Interviewer: What is the target?

Designer: It is DUO1 from Paraglomus, a subunit of the DASH complex, which couples fungal kinetochores to microtubules.

Interviewer: The target sequence, possibly just one domain, is MTERADRDIVHPRTTNANSPAKTNMETKKQNEDQTEALKREYQAVIKLNETFTAVNDNLIGARGKLQQFANTIDQTDTLLDIWIKVLSQSLHTQRLLSDPSWQGQTTVAL

The starting design, an 82-residue minibinder, is DKSIIEIIADSGFEKHAEEIAAILNKIMRISASRIRKNSILIELVRESGWSEEEKKEIIAALNAGKADAARNISIADSMLNA

This is the structural model for those sequences.
Amino acid sequence: MTERADRDIVHPRTTNANSPAKTNMETKKQNEDQTEALKREYQAVIKLNETFTAVNDNLIGARGKLQQFANTIDQTDTLLDIWIKVLSQSLHTQRLLSDPSWQGQTTVAL
Amino acid sequence: DKSIIEIIADSGFEKHAEEIAAILNKIMRISASRIRKNSILIELVRESGWSEEEKKEIIAALNAGKADAARNISIADSMLNA
Repeated sequence: MTERADRDIVHPRTTNANSPAKTNMETKKQNEDQTEALKREYQAVIKLNETFTAVNDNLIGARGKLQQFANTIDQTDTLLDIWIKVLSQSLHTQRLLSDPSWQGQTTVAL
Repeated sequence: DKSIIEIIADSGFEKHAEEIAAILNKIMRISASRIRKNSILIELVRESGWSEEEKKEIIAALNAGKADAARNISIADSMLNA
């Protein structure tokens, strides 16, 4: 996969500004330092994207577990309604049977 | 050319976070209902004809359930505000 070649690379123009030996050595080191800095920045972006992907997968899993928990406590909440009804009806009957003033109401239909 | 905000939006992260927040709010609502209903049950158990030992055991379990529900509310609220 050769790019264009390539050749009209700007080599000839750069020789007019400074001593080629010193300028090339300093420019090469500066380019290498900038390249390493860009590589570090690129790797940081890759790690950030990997972290977002892991967080998103964890959110999907956490959603599932939270939904299961919510369903469980919702079922428990429904059972509490049933127990409240049963105990309330039992106590109502117990109070009717134990209440001294109940006698006028004991003629309720069979 | 996409910003980090646009990458997050394209990933569906905001939708998943909204779904979790809705479930956490539901957990808080149901847990508050459990506290109220366990309080009602405690009073009904106190008026029952069960033995005092049975009442003590059941009321202790109902109070533990209220404490558990309060803890779940606190945890869910902390997660919503994190």

Where is the site?

Designer: It is a helical stretch of the target from F52 to R95, largely hydrophobic, with charged residues including R63, D74, D77 and D81. The binder lies along it mainly through its second helix. All structures and binding changes here come from computer predictions rather than measurements.

Interviewer: Suppose I say the binder mutation I20R would impair predicted recognition of the target. True?

Designer: True. The binder's I20 rests against the target's L59 and R63, whereas arginine finds no stable contact. A positive charge probably fits poorly between a leucine and another arginine.

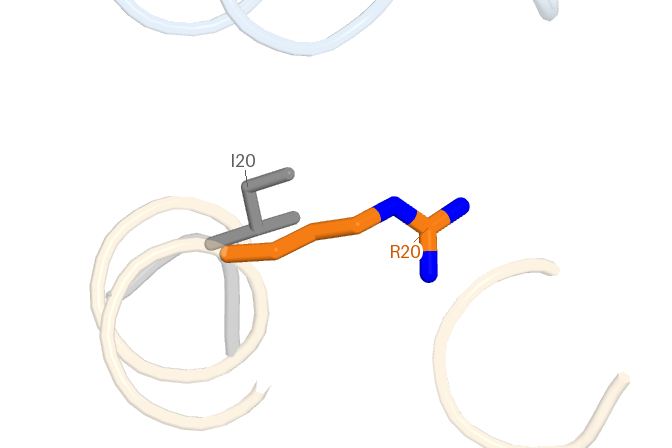
I20R, with the old binder laid onto the new pose and no target residue near enough to draw; close-ups show old side chains in gray, new ones in orange and target residues in blue. In every panel, a dashed line is a polar contact in that particular model; the text counts only contacts that most of the models share.

Interviewer: Can you tell me whether K37Y improves or worsens predicted binding?

Designer: It worsens it greatly. The binder's K37 lies against the target's L80 and I84 and forms salt bridges with D77 and D81. With tyrosine, the complex cannot be placed reliably. Losing the charge may contribute, as may the bulky ring.

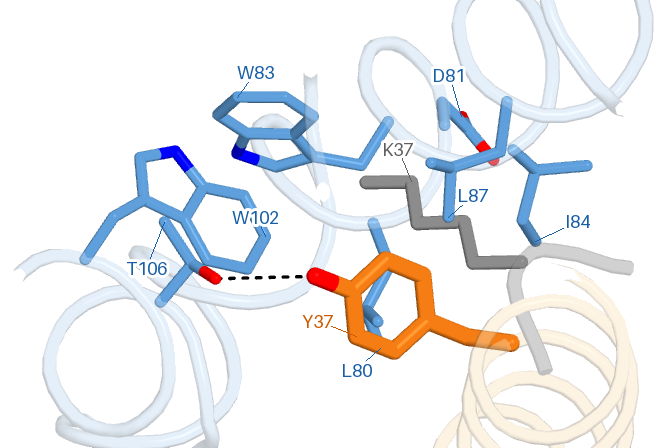
K37Y, with target residues including L80, D81, W83 and I84.

Interviewer: Could you help me understand the effect of L44I on recognition?

Designer: Predicted recognition looks essentially the same. Leucine reaches the target's I84, L87 and L91, while isoleucine keeps only L87. This position seems to have some slack, but L44 stays.

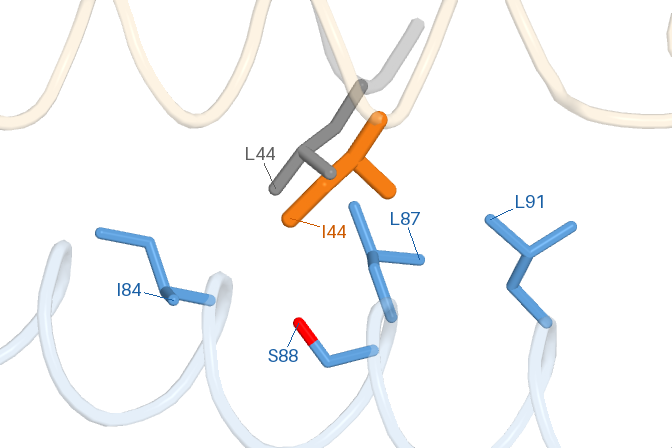
L44I, with the target's I84, L87, S88 and L91.

Interviewer: Consider I40H. Does it raise, lower or preserve predicted binding?

Designer: It preserves it. The binder's I40 leans on the target's I84, which histidine only grazes. That hydrophobic contact appears to contribute little, and the starting design remains the best so far.

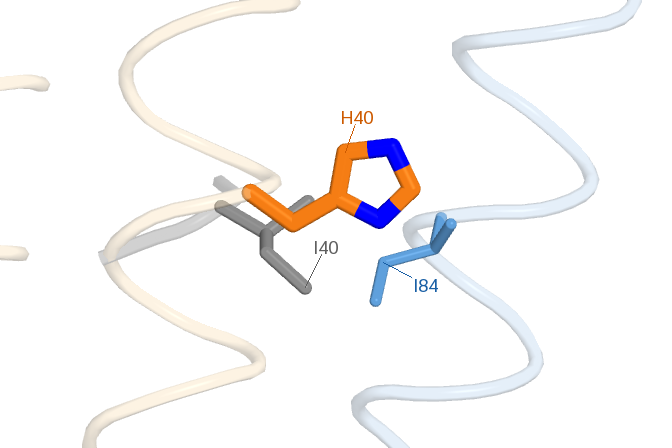
I40H, with the target's I84.

Interviewer: Does I27F undermine what the best design so far does well?

Designer: Yes, predicted binding drops sharply. The binder's I27 nestles among the target's F69, A70 and I73. Phenylalanine loses A70, and N72 on the binder's third helix loses the target's F69. The ring is probably too large and disturbs the surrounding fit.

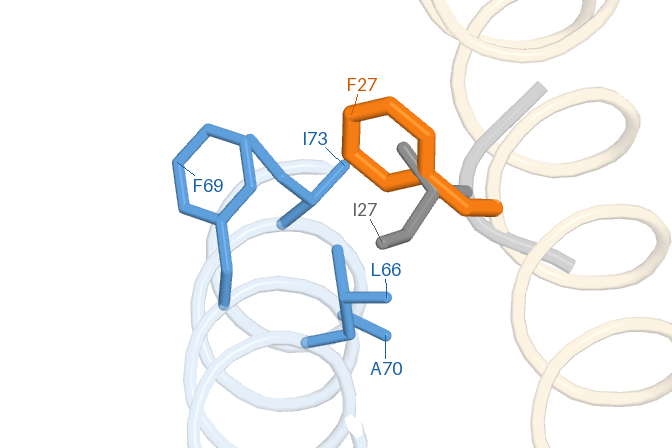
I27F, with the target's L66, F69, A70 and I73.

Interviewer: Would you classify K37R as enhancing, reducing or neutral for predicted affinity?

Designer: Strongly reducing. Arginine keeps the positive charge, yet no trustworthy pose emerges. So charge alone seems insufficient: lysine's slim chain and compact tip may be what lets it lie along the target's L80 and I84 while reaching both aspartates.

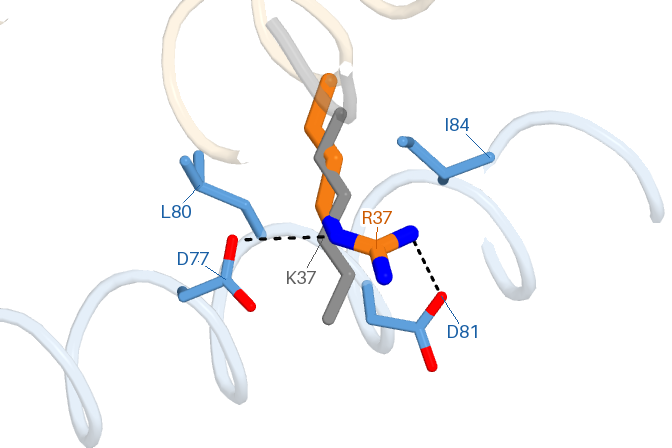
K37R, with the target's D77, L80, D81 and I84.

Interviewer: M79F would impair recognition. True?

Designer: Not true; predicted recognition stays steady. M79, on the binder's third helix, merely brushes the target's L66, and phenylalanine makes no lasting contact. The position looks peripheral, and methionine stays.

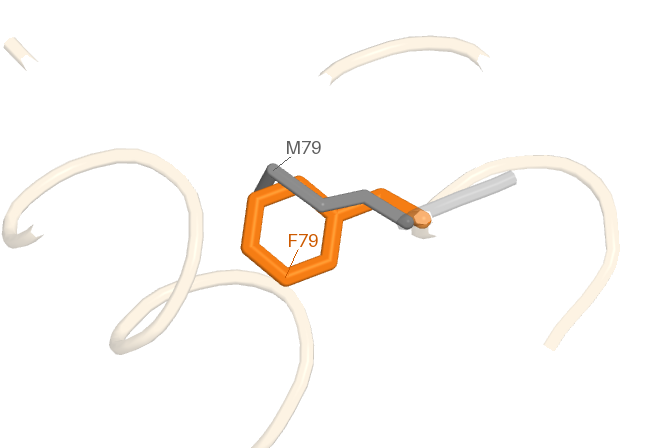
M79F, with the old binder laid onto the new pose and no target residue near enough to draw.

Interviewer: Does I30E improve or worsen predicted binding?

Designer: Neither; it looks neutral. The binder's I30 touches the target's I73, D74 and D77. Glutamate keeps I73 but puts a negative charge near D74, and the binder's K37 packs less against D77 and D81. Meanwhile the binder's K26 gains a salt bridge to D74, which may compensate. The mutation is not kept.

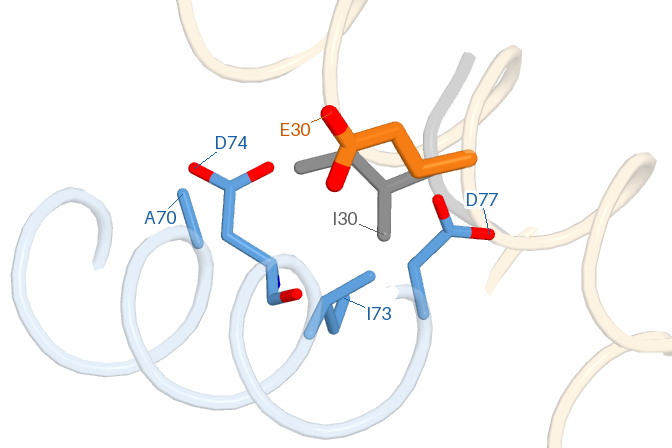
I30E, with the target's A70, I73, D74 and D77.

Interviewer: I wonder how I27V affects recognition.

Designer: It is predicted to change very little. Valine holds the same target residues as isoleucine: F69, A70 and I73. Set beside phenylalanine, this suggests the spot accepts a smaller branched side chain more readily than a larger ring. I27 stays.

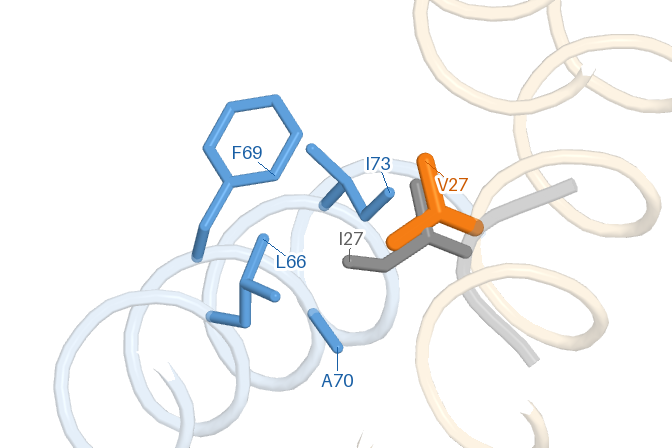
I27V, with the target's L66, F69, A70 and I73.

Interviewer: Take S33V. Is predicted binding raised, lowered or preserved?

Designer: Lowered, by a lot. The binder's S33 hydrogen-bonds to the target's D77, and valine, lacking a hydroxyl, hardly reaches it. The binder's I30 and K37 also stop packing against D77, though its F13 picks up the target's V55. Serine probably helps seat this whole region.

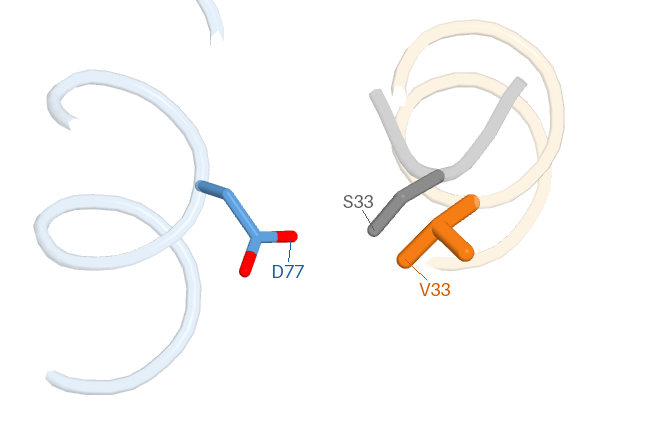
S33V, with the target's D77.

Interviewer: Does S33Y undermine the best design so far?

Designer: Yes, predicted binding falls, though less than with valine. Tyrosine has a hydroxyl, but it only skims the target's D77 and the hydrogen bond is gone. The donor apparently needs to be close to the backbone, as in serine.

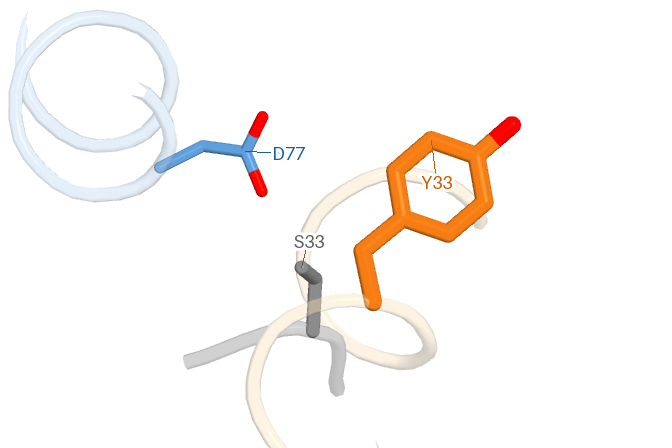
S33Y, with the target's D77.

Interviewer: How would you classify I23M for predicted affinity: enhancing, reducing or neutral?

Designer: Reducing. Both isoleucine and methionine sit against the target's L66 and Q67, so the contacts do not explain the loss. Methionine's greater flexibility is one possible cause.

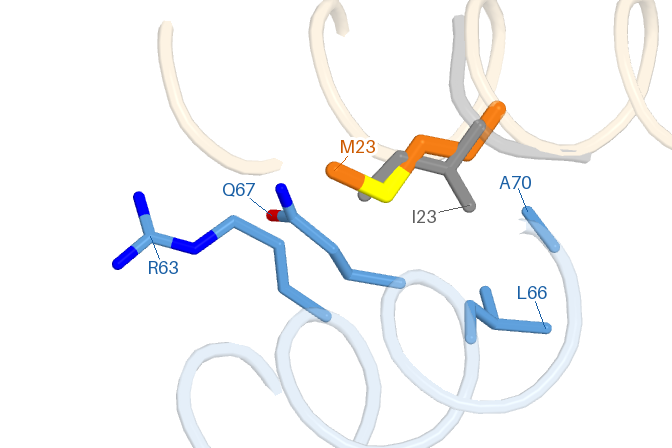
I23M, with the target's R63, L66, Q67 and A70.

Interviewer: True or false: I30L would impair recognition?

Designer: False; predicted recognition holds steady. Leucine covers the target's I73, D74 and D77 just as isoleucine does. With glutamate also tolerated, this position looks forgiving. The starting design is still the best so far.

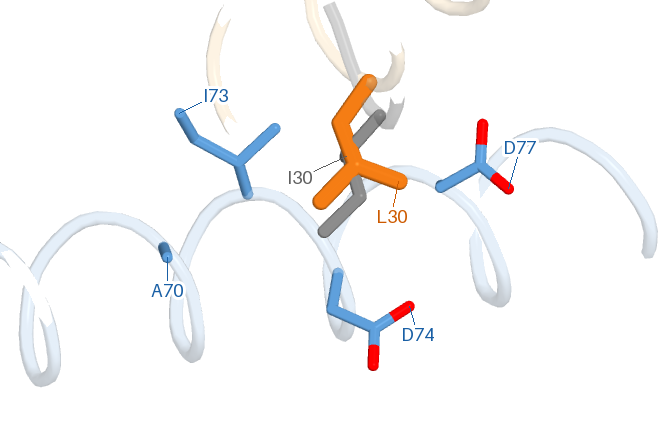
I30L, with the target's A70, I73, D74 and D77.

Interviewer: Can you tell me whether R34I helps or hurts predicted binding?

Designer: It helps. The binder's R34 touches only the target's L80 and forms no salt bridge, despite the aspartates nearby. Isoleucine keeps L80 and adds I73 and D77. A compact hydrophobic side chain probably fills the space between the target's I73 and L80 better. This becomes the best design so far.

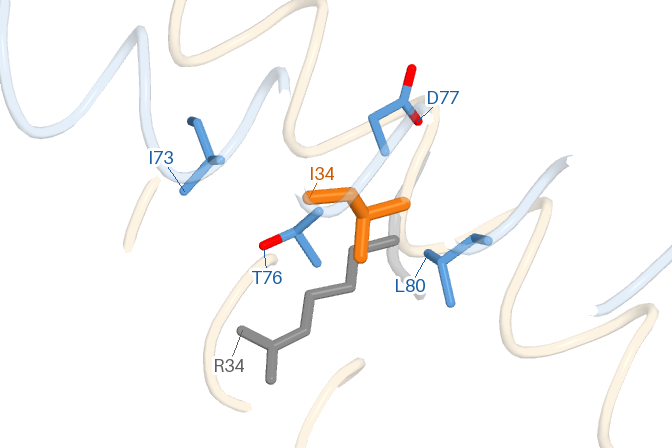
R34I, with the target's I73, T76, D77 and L80.

Interviewer: With R34I in place, what is the effect of H16Q on recognition?

Designer: Predicted recognition improves. The binder's H16 contacts the target's L59 and I60, and glutamine keeps only L59. Nearby, though, the binder's I8 gains L59 and its F13 gains F52 and N56, while its I20 lets go of L59. The benefit may come from this end of the binder resettling. The best design so far now carries both mutations.

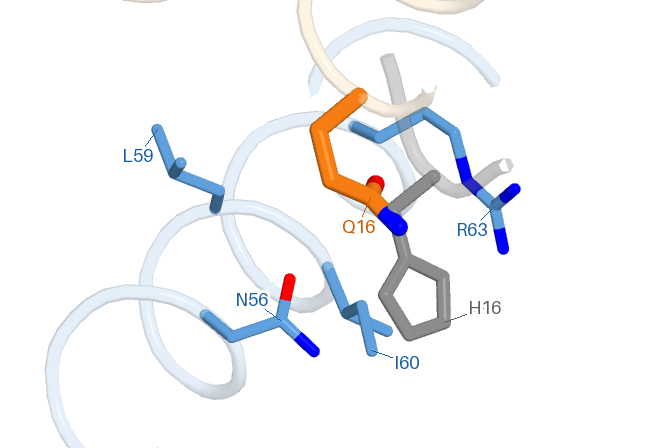
H16Q, with the target's N56, L59, I60 and R63.

Interviewer: Consider K37L on that design. Does it raise, lower or preserve predicted binding?

Designer: It lowers it severely, and the binder's placement becomes uncertain. Leucine could in principle suit the target's L80 and I84, but cannot pair with D77 or D81. Along with tyrosine and arginine, it suggests that both lysine's shape and its charge matter.

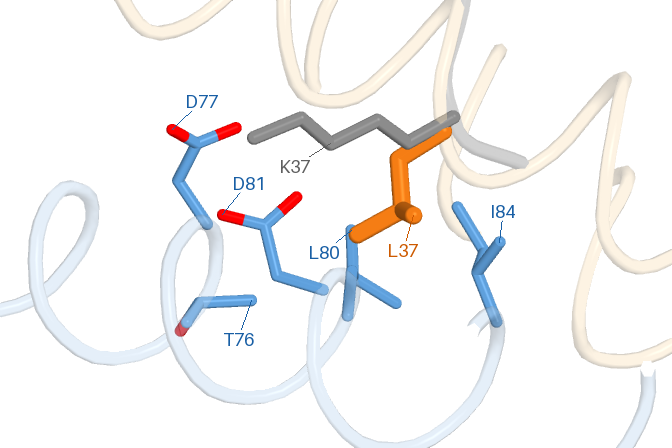
K37L, with the variant laid onto the earlier design's pose beside the target's T76, D77, L80, D81 and I84.

Interviewer: Does L41M undermine the best design so far?

Designer: No, it keeps pace in the predictions. The binder's L41 meets the target's L80, W83 and I84. Methionine trades L80 for L87, apparently an even exchange of hydrophobic contact, so leucine stays.

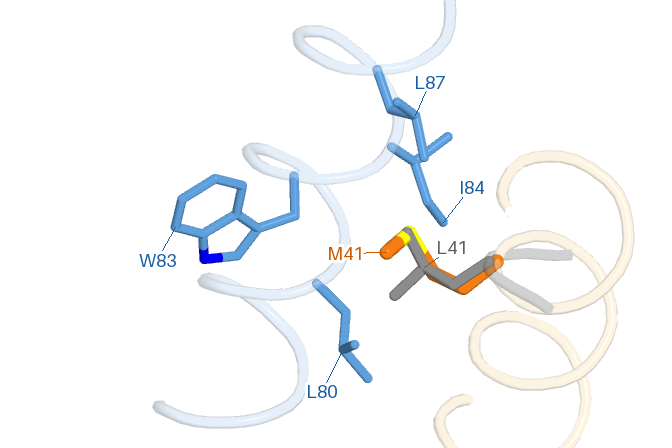
L41M, with the target's L80, W83, I84 and L87.

Interviewer: Classify L41Y: is it expected to enhance affinity, reduce it or be neutral?

Designer: Neutral. Like methionine, tyrosine keeps the target's W83 and I84 and swaps L80 for L87. There seems to be room for a ring here, but nothing gained from it, so it is not carried forward.

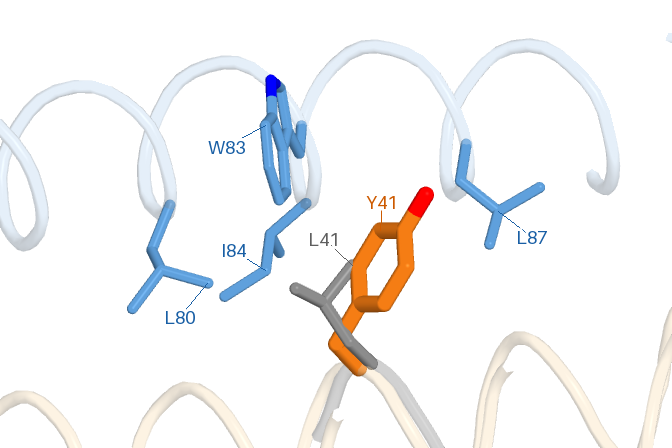
L41Y, with the target's L80, W83, I84 and L87.

Interviewer: Which design is best overall?

Designer: H16Q/R34I, which is predicted to bind far better than the starting design, with a confidently modelled interface. Its sequence is DKSIIEIIADSGFEKQAEEIAAILNKIMRISASIIRKNSILIELVRESGWSEEEKKEIIAALNAGKADAARNISIADSMLNA

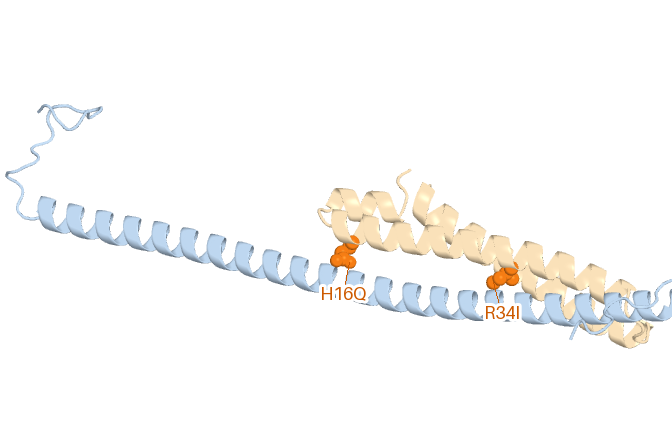
The final complex, with the target in pale blue, the binder in pale orange and the H16Q/R34I side chains as orange spheres.

Interviewer: What does this target want from a binder?

Designer: The predictions favor a long helix that follows the target's hydrophobic stripe and meets its aspartates precisely. On the binder, that means lysine at 37 to bridge the target's D77 and D81, and serine at 33 to hydrogen-bond with D77. They also favor branched hydrophobic side chains: isoleucine at 20 and 23 near the target's R63 and L66, isoleucine or valine at 27 against F69, A70 and I73, and isoleucine at 34 between I73 and L80.

Glutamine is preferred to histidine at binder position 16, with F13 spread over the target's F52, V55, N56 and L59. The binder's E19 and E47 pair with the target's R63 and R95, though their importance is untested. Binder positions 30, 40, 41, 44 and 79 tolerate the substitutions tried. The changes to avoid, by these predictions, are arginine at 20, methionine at 23, a bulky ring at 27, and replacing S33 or K37, even when the new residue keeps the hydroxyl or the charge.